# Side-chain replacements in an antibody against a CBS domain protein

The target is a CBS domain-containing protein from Actinomycetota: MGTLADIVNPDFLTVAPEDTLGEVAERMTQKNVGAVVVKDFGRLIGILTERDMLRAMAARVHTSDARVRQFMTADPITAGADTDLEQAAQIMLDNGFRHLPVVDGATVLGVVSLRRVLGGRRRKPANEPVSEMAPGSAPAPEAA

The starting antibody Fv, numbered sequentially along each chain: VH: QVQLQESGPGLVKPSETLSLTCTVSGFSISSKRWHWVRQAPGKGLEWLGVIDTKYPALYNTPFTSRLTISVDTSKNQFSLKLSSVTAADTAVYYCARSGSNELPHWGQGTLVTVSS VL: EIVLTQSPDFQSVTPKEKVTITCRASQSVDKYLHWYQQKPDQSPKLLIKHASTLESGIPSRFSGSGSGTDFTLTINSLEAEDAATYYCQQGVGSPLTFGQGTKLEIK

Every structure and every change in binding described here is a prediction, not a measurement.

## The light-chain loops

Is the L:Ser94→Arg variant, altered in CDR-L3, predicted to bind worse than the starting design? No, they are comparable. Serine and arginine alike only graze target Phe41 and Gly42, so the added charge seems to find no partner. (H: and L: mark the binder's heavy and light chains; target residues have no prefix.) The start remains the running best.

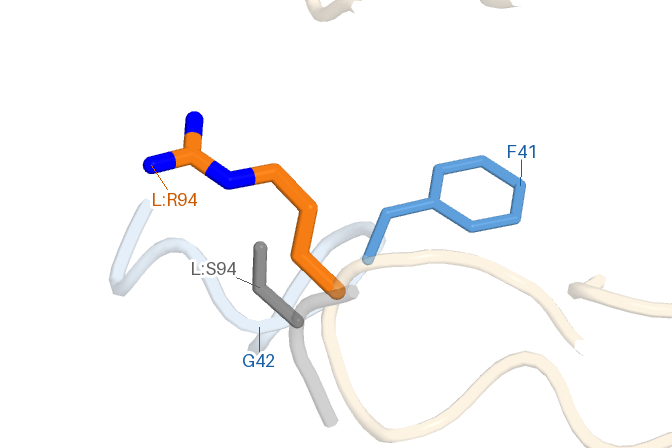
L:Ser94→Arg beside target Phe41 and Gly42, with the old side chain in gray, the new one in orange and the target's residues in blue. Each close-up shows one of several predicted models, with close polar atoms joined by dashes; the text follows the consensus of the predictions, so the two can differ.

Does L:Gly91→Tyr, in the same loop, reduce the computed affinity? Yes, it reduces it. The glycine's backbone hydrogen-bonds to that of target Phe41, whereas the tyrosine design cannot be placed reliably on the target. Such a close approach probably leaves little room for a ring, and glycine stays.

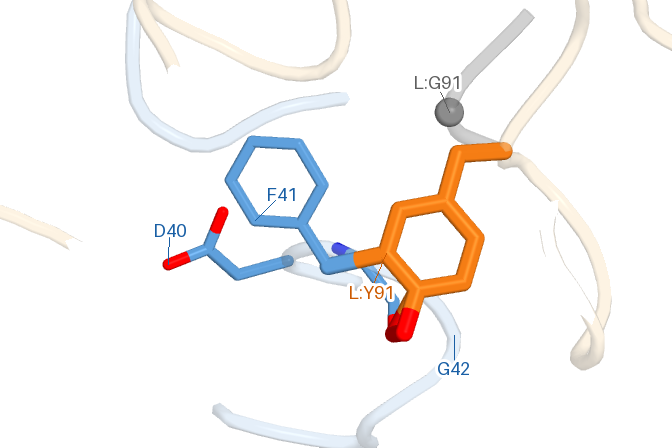
L:Gly91→Tyr with target Asp40, Phe41 and Gly42.

Assume L:Tyr32→Phe is introduced in CDR-L1. Is binding predicted to drop? Yes, it is. The tyrosine rests against target Ala16 and Asp19 and hydrogen-bonds to Asp19 and Arg27. Phenylalanine keeps the ring but lacks the hydroxyl, a likely reason for the loss, although its own position is uncertain. Tyrosine is retained.

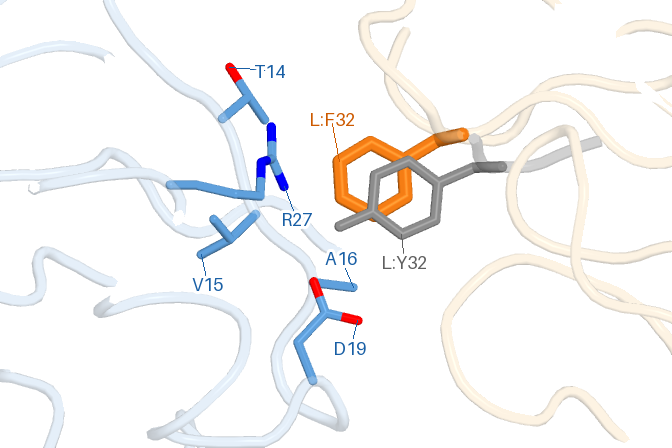
L:Tyr32→Phe with target Ala16, Asp19 and Arg27.

## Around target Phe41

Does H:Asn101→Lys, in CDR-H3, weaken the modelled interaction? Yes, it weakens it, so asparagine stays. The asparagine lies against target Phe41, and with lysine no dependable complex emerges. A long, charged side chain may be a poor neighbor for that aromatic ring.

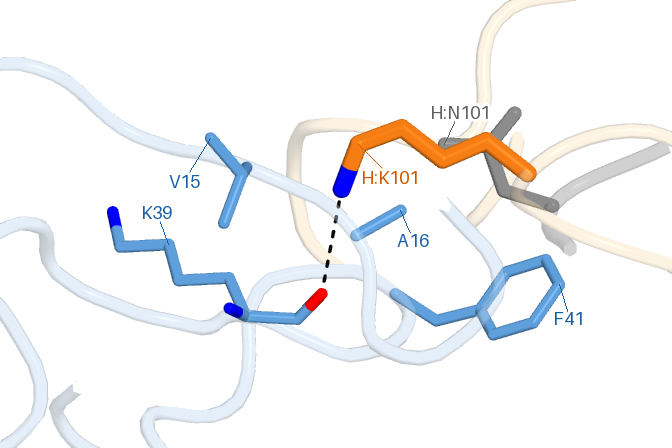
H:Asn101→Lys with target Val15, Ala16, Lys39 and Phe41.

What would you expect of L:Gly93→Gln in CDR-L3: does the binder stick better? Yes, predicted binding improves, and this design becomes the running best. Glycine brushes target Phe41 and Gly42, and glutamine only brushes Phe41, so the contacts do not explain the gain. One possibility is that replacing a flexible glycine steadies the loop.

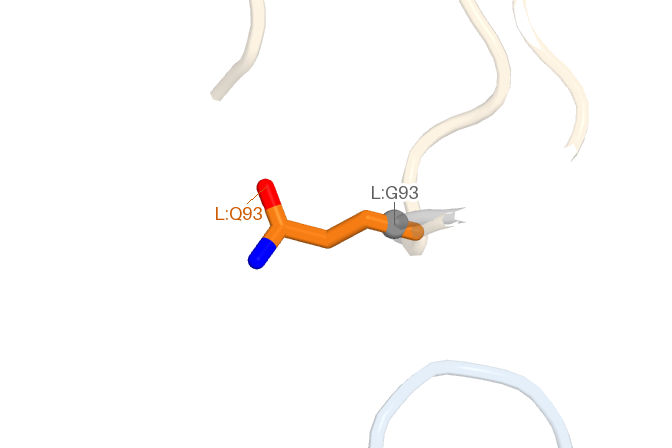
L:Gly93→Gln, with the old binder laid onto the new pose and no target residue near enough to draw.

Is the H:Leu58→Val variant, altered in CDR-H2, expected to bind worse than the running best? Yes, far worse, and it is set aside. The leucine now leans on target Phe41, while the valine design has no trustworthy placement. Valine is also hydrophobic, but it is shorter and branches nearer the backbone, so reach or shape may matter here.

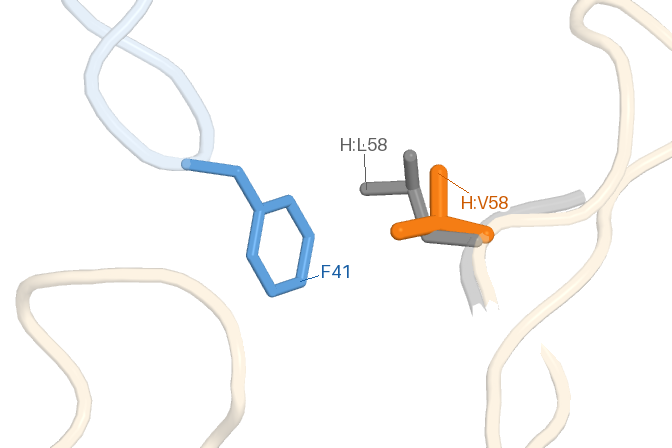
H:Leu58→Val near target Phe41, with the variant laid onto the earlier design's pose.

## CDR-L1 and CDR-L3

Does L:Tyr32→His reduce the binder's predicted affinity? Yes, greatly. In the running best, tyrosine lies against target Ala16 and Asp19 and hydrogen-bonds to Asp19, Arg27 and the Ala16 backbone. How the histidine design would sit is unclear. Since neither a plain ring nor a smaller polar one substitutes, the site appears to need tyrosine's combination of length and hydroxyl.

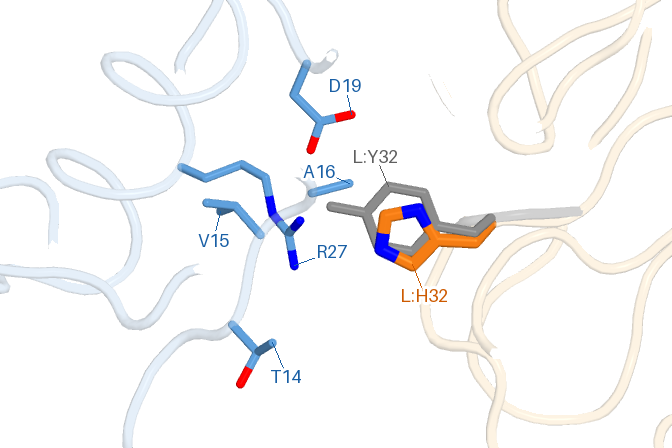
L:Tyr32→His laid onto the earlier design's pose, with target Ala16, Asp19 and Arg27.

Suppose we introduce L:Ser94→Trp. Is binding predicted to drop? Yes, steeply, so serine stays. By now the serine sits against target Phe41, and tryptophan leaves the binding arrangement unresolved. A flexible arginine can perhaps bend away where a rigid indole cannot, though arginine was tried before the neighboring L:Gln93 was present.

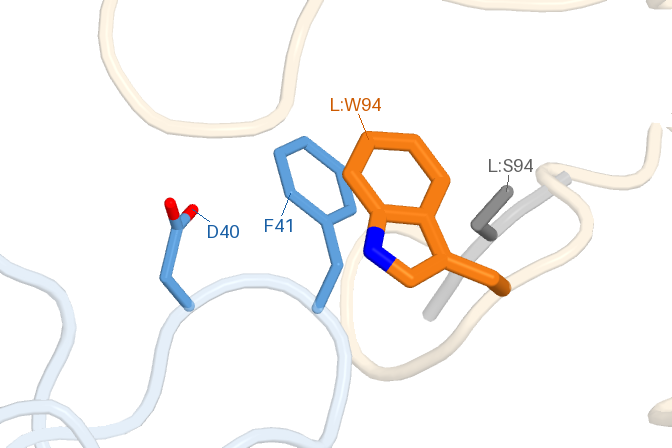
L:Ser94→Trp with target Asp40 and Phe41.

Does L:Asp30→Glu, in CDR-L1, weaken the computed interaction? Yes, by a wide margin, and aspartate is kept. It forms a salt bridge with target Arg27, while the glutamate design yields no reliable structure of the complex. The charge is the same, which suggests that an extra methylene is enough to upset the geometry.

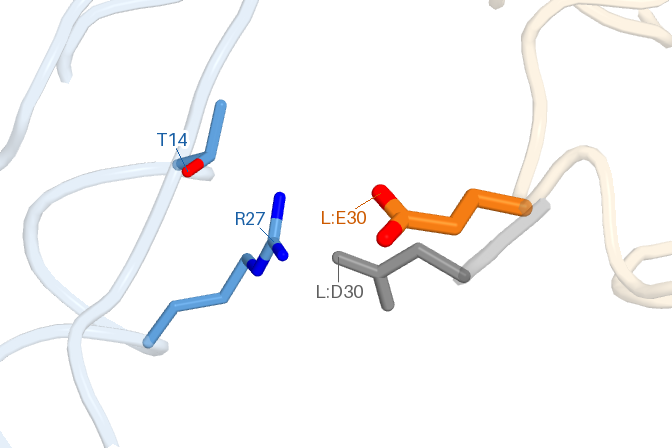
L:Asp30→Glu with target Thr14 and Arg27.

## CDR-H3 and its neighboring loops

What is your view of H:Ser100→Gly in CDR-H3: does it help the binder stick? Yes, modelled binding improves, giving a new running best. Serine presses against target Glu18 and hydrogen-bonds to Asp19, whereas glycine merely skims Glu18. L:Tyr32 also loses its hydrogen bond to target Arg27. These losses cannot account for a gain; perhaps glycine lets the loop take a more relaxed shape.

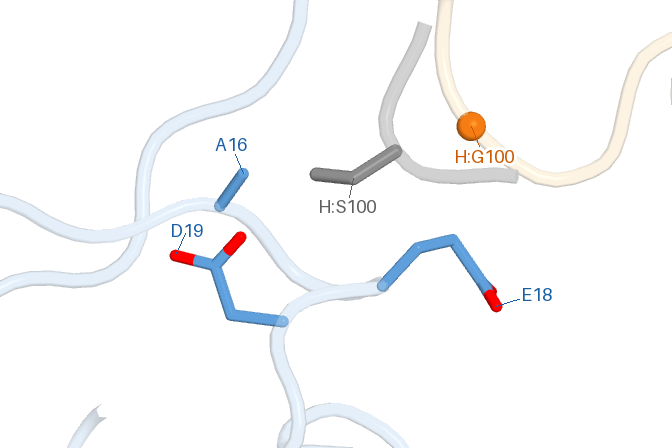
H:Ser100→Gly with target Ala16, Glu18 and Asp19.

Is the L:Val92→Tyr variant, altered in CDR-L3, predicted to bind worse than the running best? No, they are comparable, and the replacement is not carried forward. Both residues hydrogen-bond through their backbone to the backbone of target Gly42. A main-chain contact plausibly leaves the side chain free to vary.

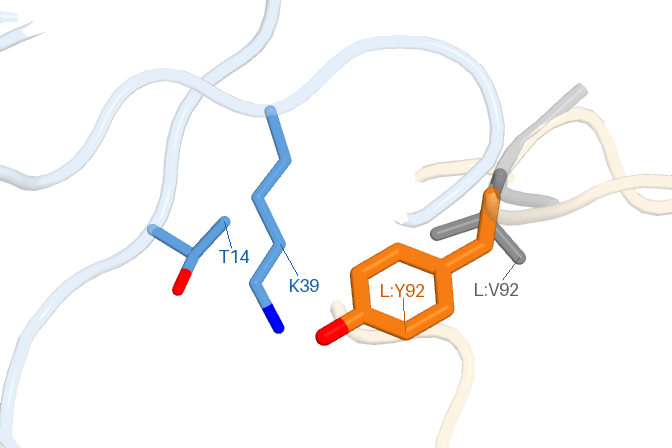
L:Val92→Tyr with target Thr14 and Lys39.

Do H:Arg33→Lys in CDR-H1, H:Asn101→Gly and L:Val92→Leu together reduce the expected affinity? No, they raise it, and all three enter the running best. Lysine keeps arginine's salt bridge to target Asp40 and its contact with Phe41, and also nestles against Asp40. H:Gly101 hardly reaches Phe41, where asparagine was in firm contact, and L:Leu92 only grazes Phe41 and Gly42, without valine's backbone hydrogen bond.

Elsewhere, H:Tyr55 gains contact with target Ile45 and a hydrogen bond to Asp75, while H:Asp52 comes near the like-charged Asp40. With gains and losses mixed, no single replacement can take the credit.

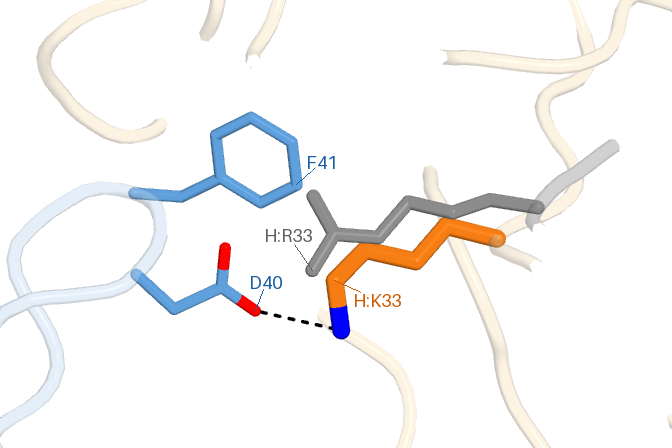
H:Arg33→Lys with target Asp40 and Phe41.

Assume H:Lys33→Pro and H:Gly101→Asn are introduced together. Is binding predicted to drop? No, it is predicted to rise, and this design becomes the running best. Proline gives up the salt bridge to target Asp40 but stays against Phe41, and the restored asparagine settles onto that ring again. H:Leu58, meanwhile, loses its contact with Phe41. A snug fit around the ring may be worth more than the charge pair, though the two replacements are not tested separately.

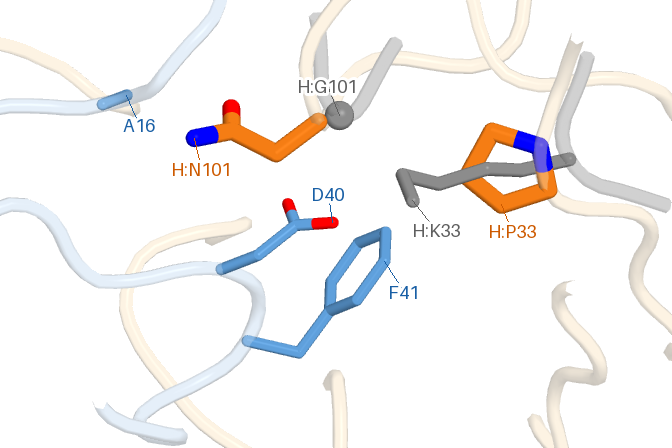
H:Lys33→Pro and H:Gly101→Asn with target Ala16, Asp40 and Phe41.

## Facing target Glu18, Asp19 and Glu23

Does combining H:Gly99→Tyr in CDR-H3 with L:Lys31→Glu in CDR-L1 weaken the modelled interaction? Yes, severely, and neither is kept. The glycine lightly touches target Glu18, and tyrosine finds no lasting contact. The lysine forms salt bridges with target Asp19 and Glu23, whereas glutamate only brushes Arg27. L:Tyr32 regains its hydrogen bond to Arg27, but H:Tyr55 loses its own to Asp75. Reversing a charge beside an acidic patch is a plausible cause, but the new tyrosine may contribute too.

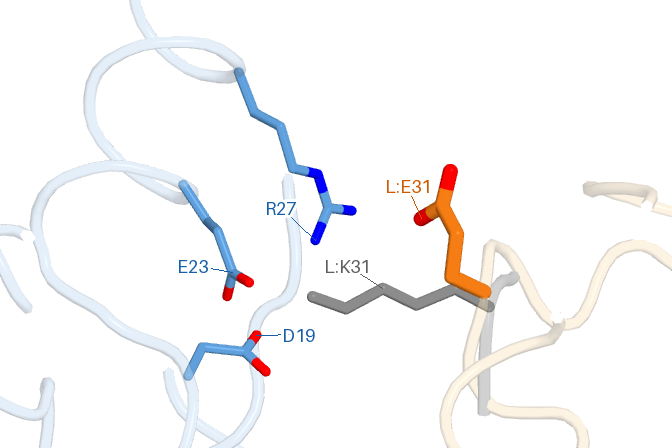
L:Lys31→Glu with target Asp19, Glu23 and Arg27.

## From target Phe41 to Arg43

Would you expect H:His35→Trp in CDR-H1, together with H:Leu58→Trp, to make the binder stick better? No, predicted binding is much worse, and the running best stands. The histidine lies against target Phe41 and the leucine against Arg43; with both tryptophans, no convincing fit is found. Either large ring, or both, might crowd this stretch of the target.

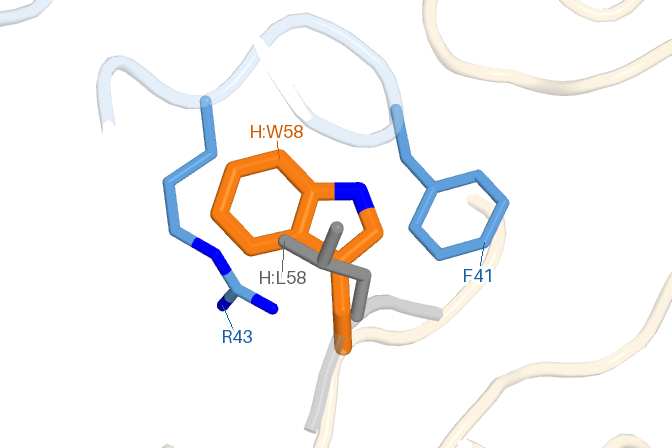
H:Leu58→Trp with target Phe41 and Arg43, the variant laid onto the earlier design's pose.

Is the design with H:Leu58→Tyr and L:Gly91→Ala computed to bind worse than the running best? Yes, far worse. Before the replacements, leucine rests on target Arg43 and glycine just reaches Phe41; afterward, the binder's position is in doubt. Both sites have already fared badly when changed alone, so either could be sensitive to shape, and the blame cannot be divided.

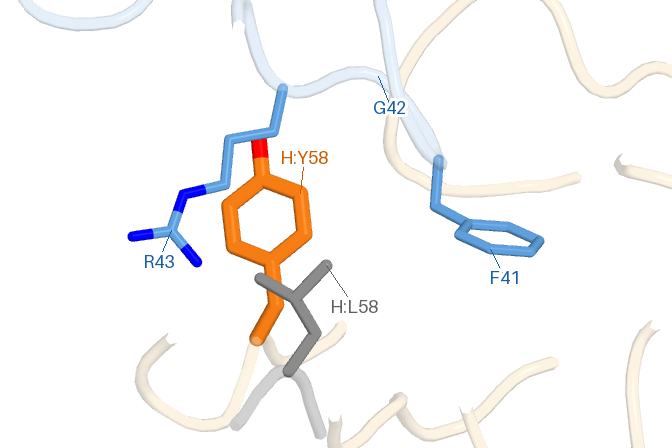
H:Leu58→Tyr with target Phe41, Gly42 and Arg43.

## The whole interface

The best design overall carries H:Arg33→Pro, H:Ser100→Gly, L:Val92→Leu and L:Gly93→Gln. It is predicted to bind far better than the start, and its interface is modelled with confidence.

Its sequence is: VH: QVQLQESGPGLVKPSETLSLTCTVSGFSISSKPWHWVRQAPGKGLEWLGVIDTKYPALYNTPFTSRLTISVDTSKNQFSLKLSSVTAADTAVYYCARSGGNELPHWGQGTLVTVSS VL: EIVLTQSPDFQSVTPKEKVTITCRASQSVDKYLHWYQQKPDQSPKLLIKHASTLESGIPSRFSGSGSGTDFTLTINSLEAEDAATYYCQQGLQSPLTFGQGTKLEIK

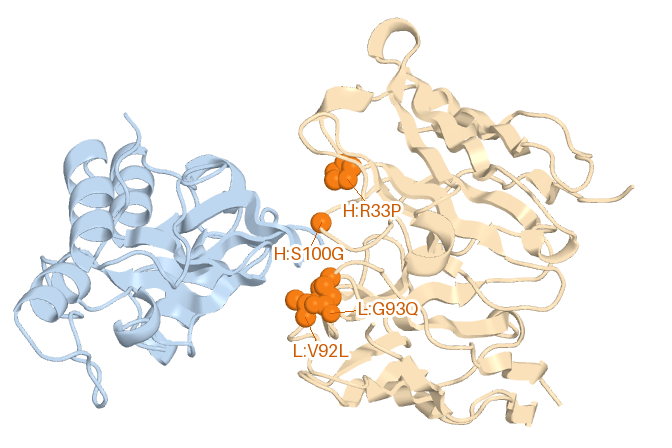
The final complex, with the target in pale blue, the binder in pale orange and the side chains that differ from the start as orange spheres.

What, then, does this target want? The predictions favor a close-fitting, largely uncharged enclosure for target Phe41, built from H:Pro33, H:His35, H:Val50, H:Asn101 and L:Leu96. Beside it, L:Leu92 and L:Ser94 pair their backbones with those of target Gly42 and Phe41. Target Arg43 takes a medium-sized hydrophobic neighbor in H:Leu58, a backbone hydrogen bond from H:Pro56 and the ring of H:Tyr55, which also contacts Ile45 and hydrogen-bonds to Asp75.

In CDR-L1, the predictions favor precise polar partners: the short acid L:Asp30 for target Arg27, the positive L:Lys31 for Asp19 and Glu23, and the hydroxyl-bearing L:Tyr32 for Ala16 and Asp19. They also favor H:Gly100 and L:Gln93, possibly for loop shape, and do not require a salt bridge to target Asp40.

They count against bulky rings in place of L:Gly91 or L:Ser94, against lysine in place of H:Asn101 and, less certainly, against an acid in place of L:Lys31. At L:Asp30, L:Tyr32 and H:Leu58, even the conservative replacements tried are predicted to cost binding.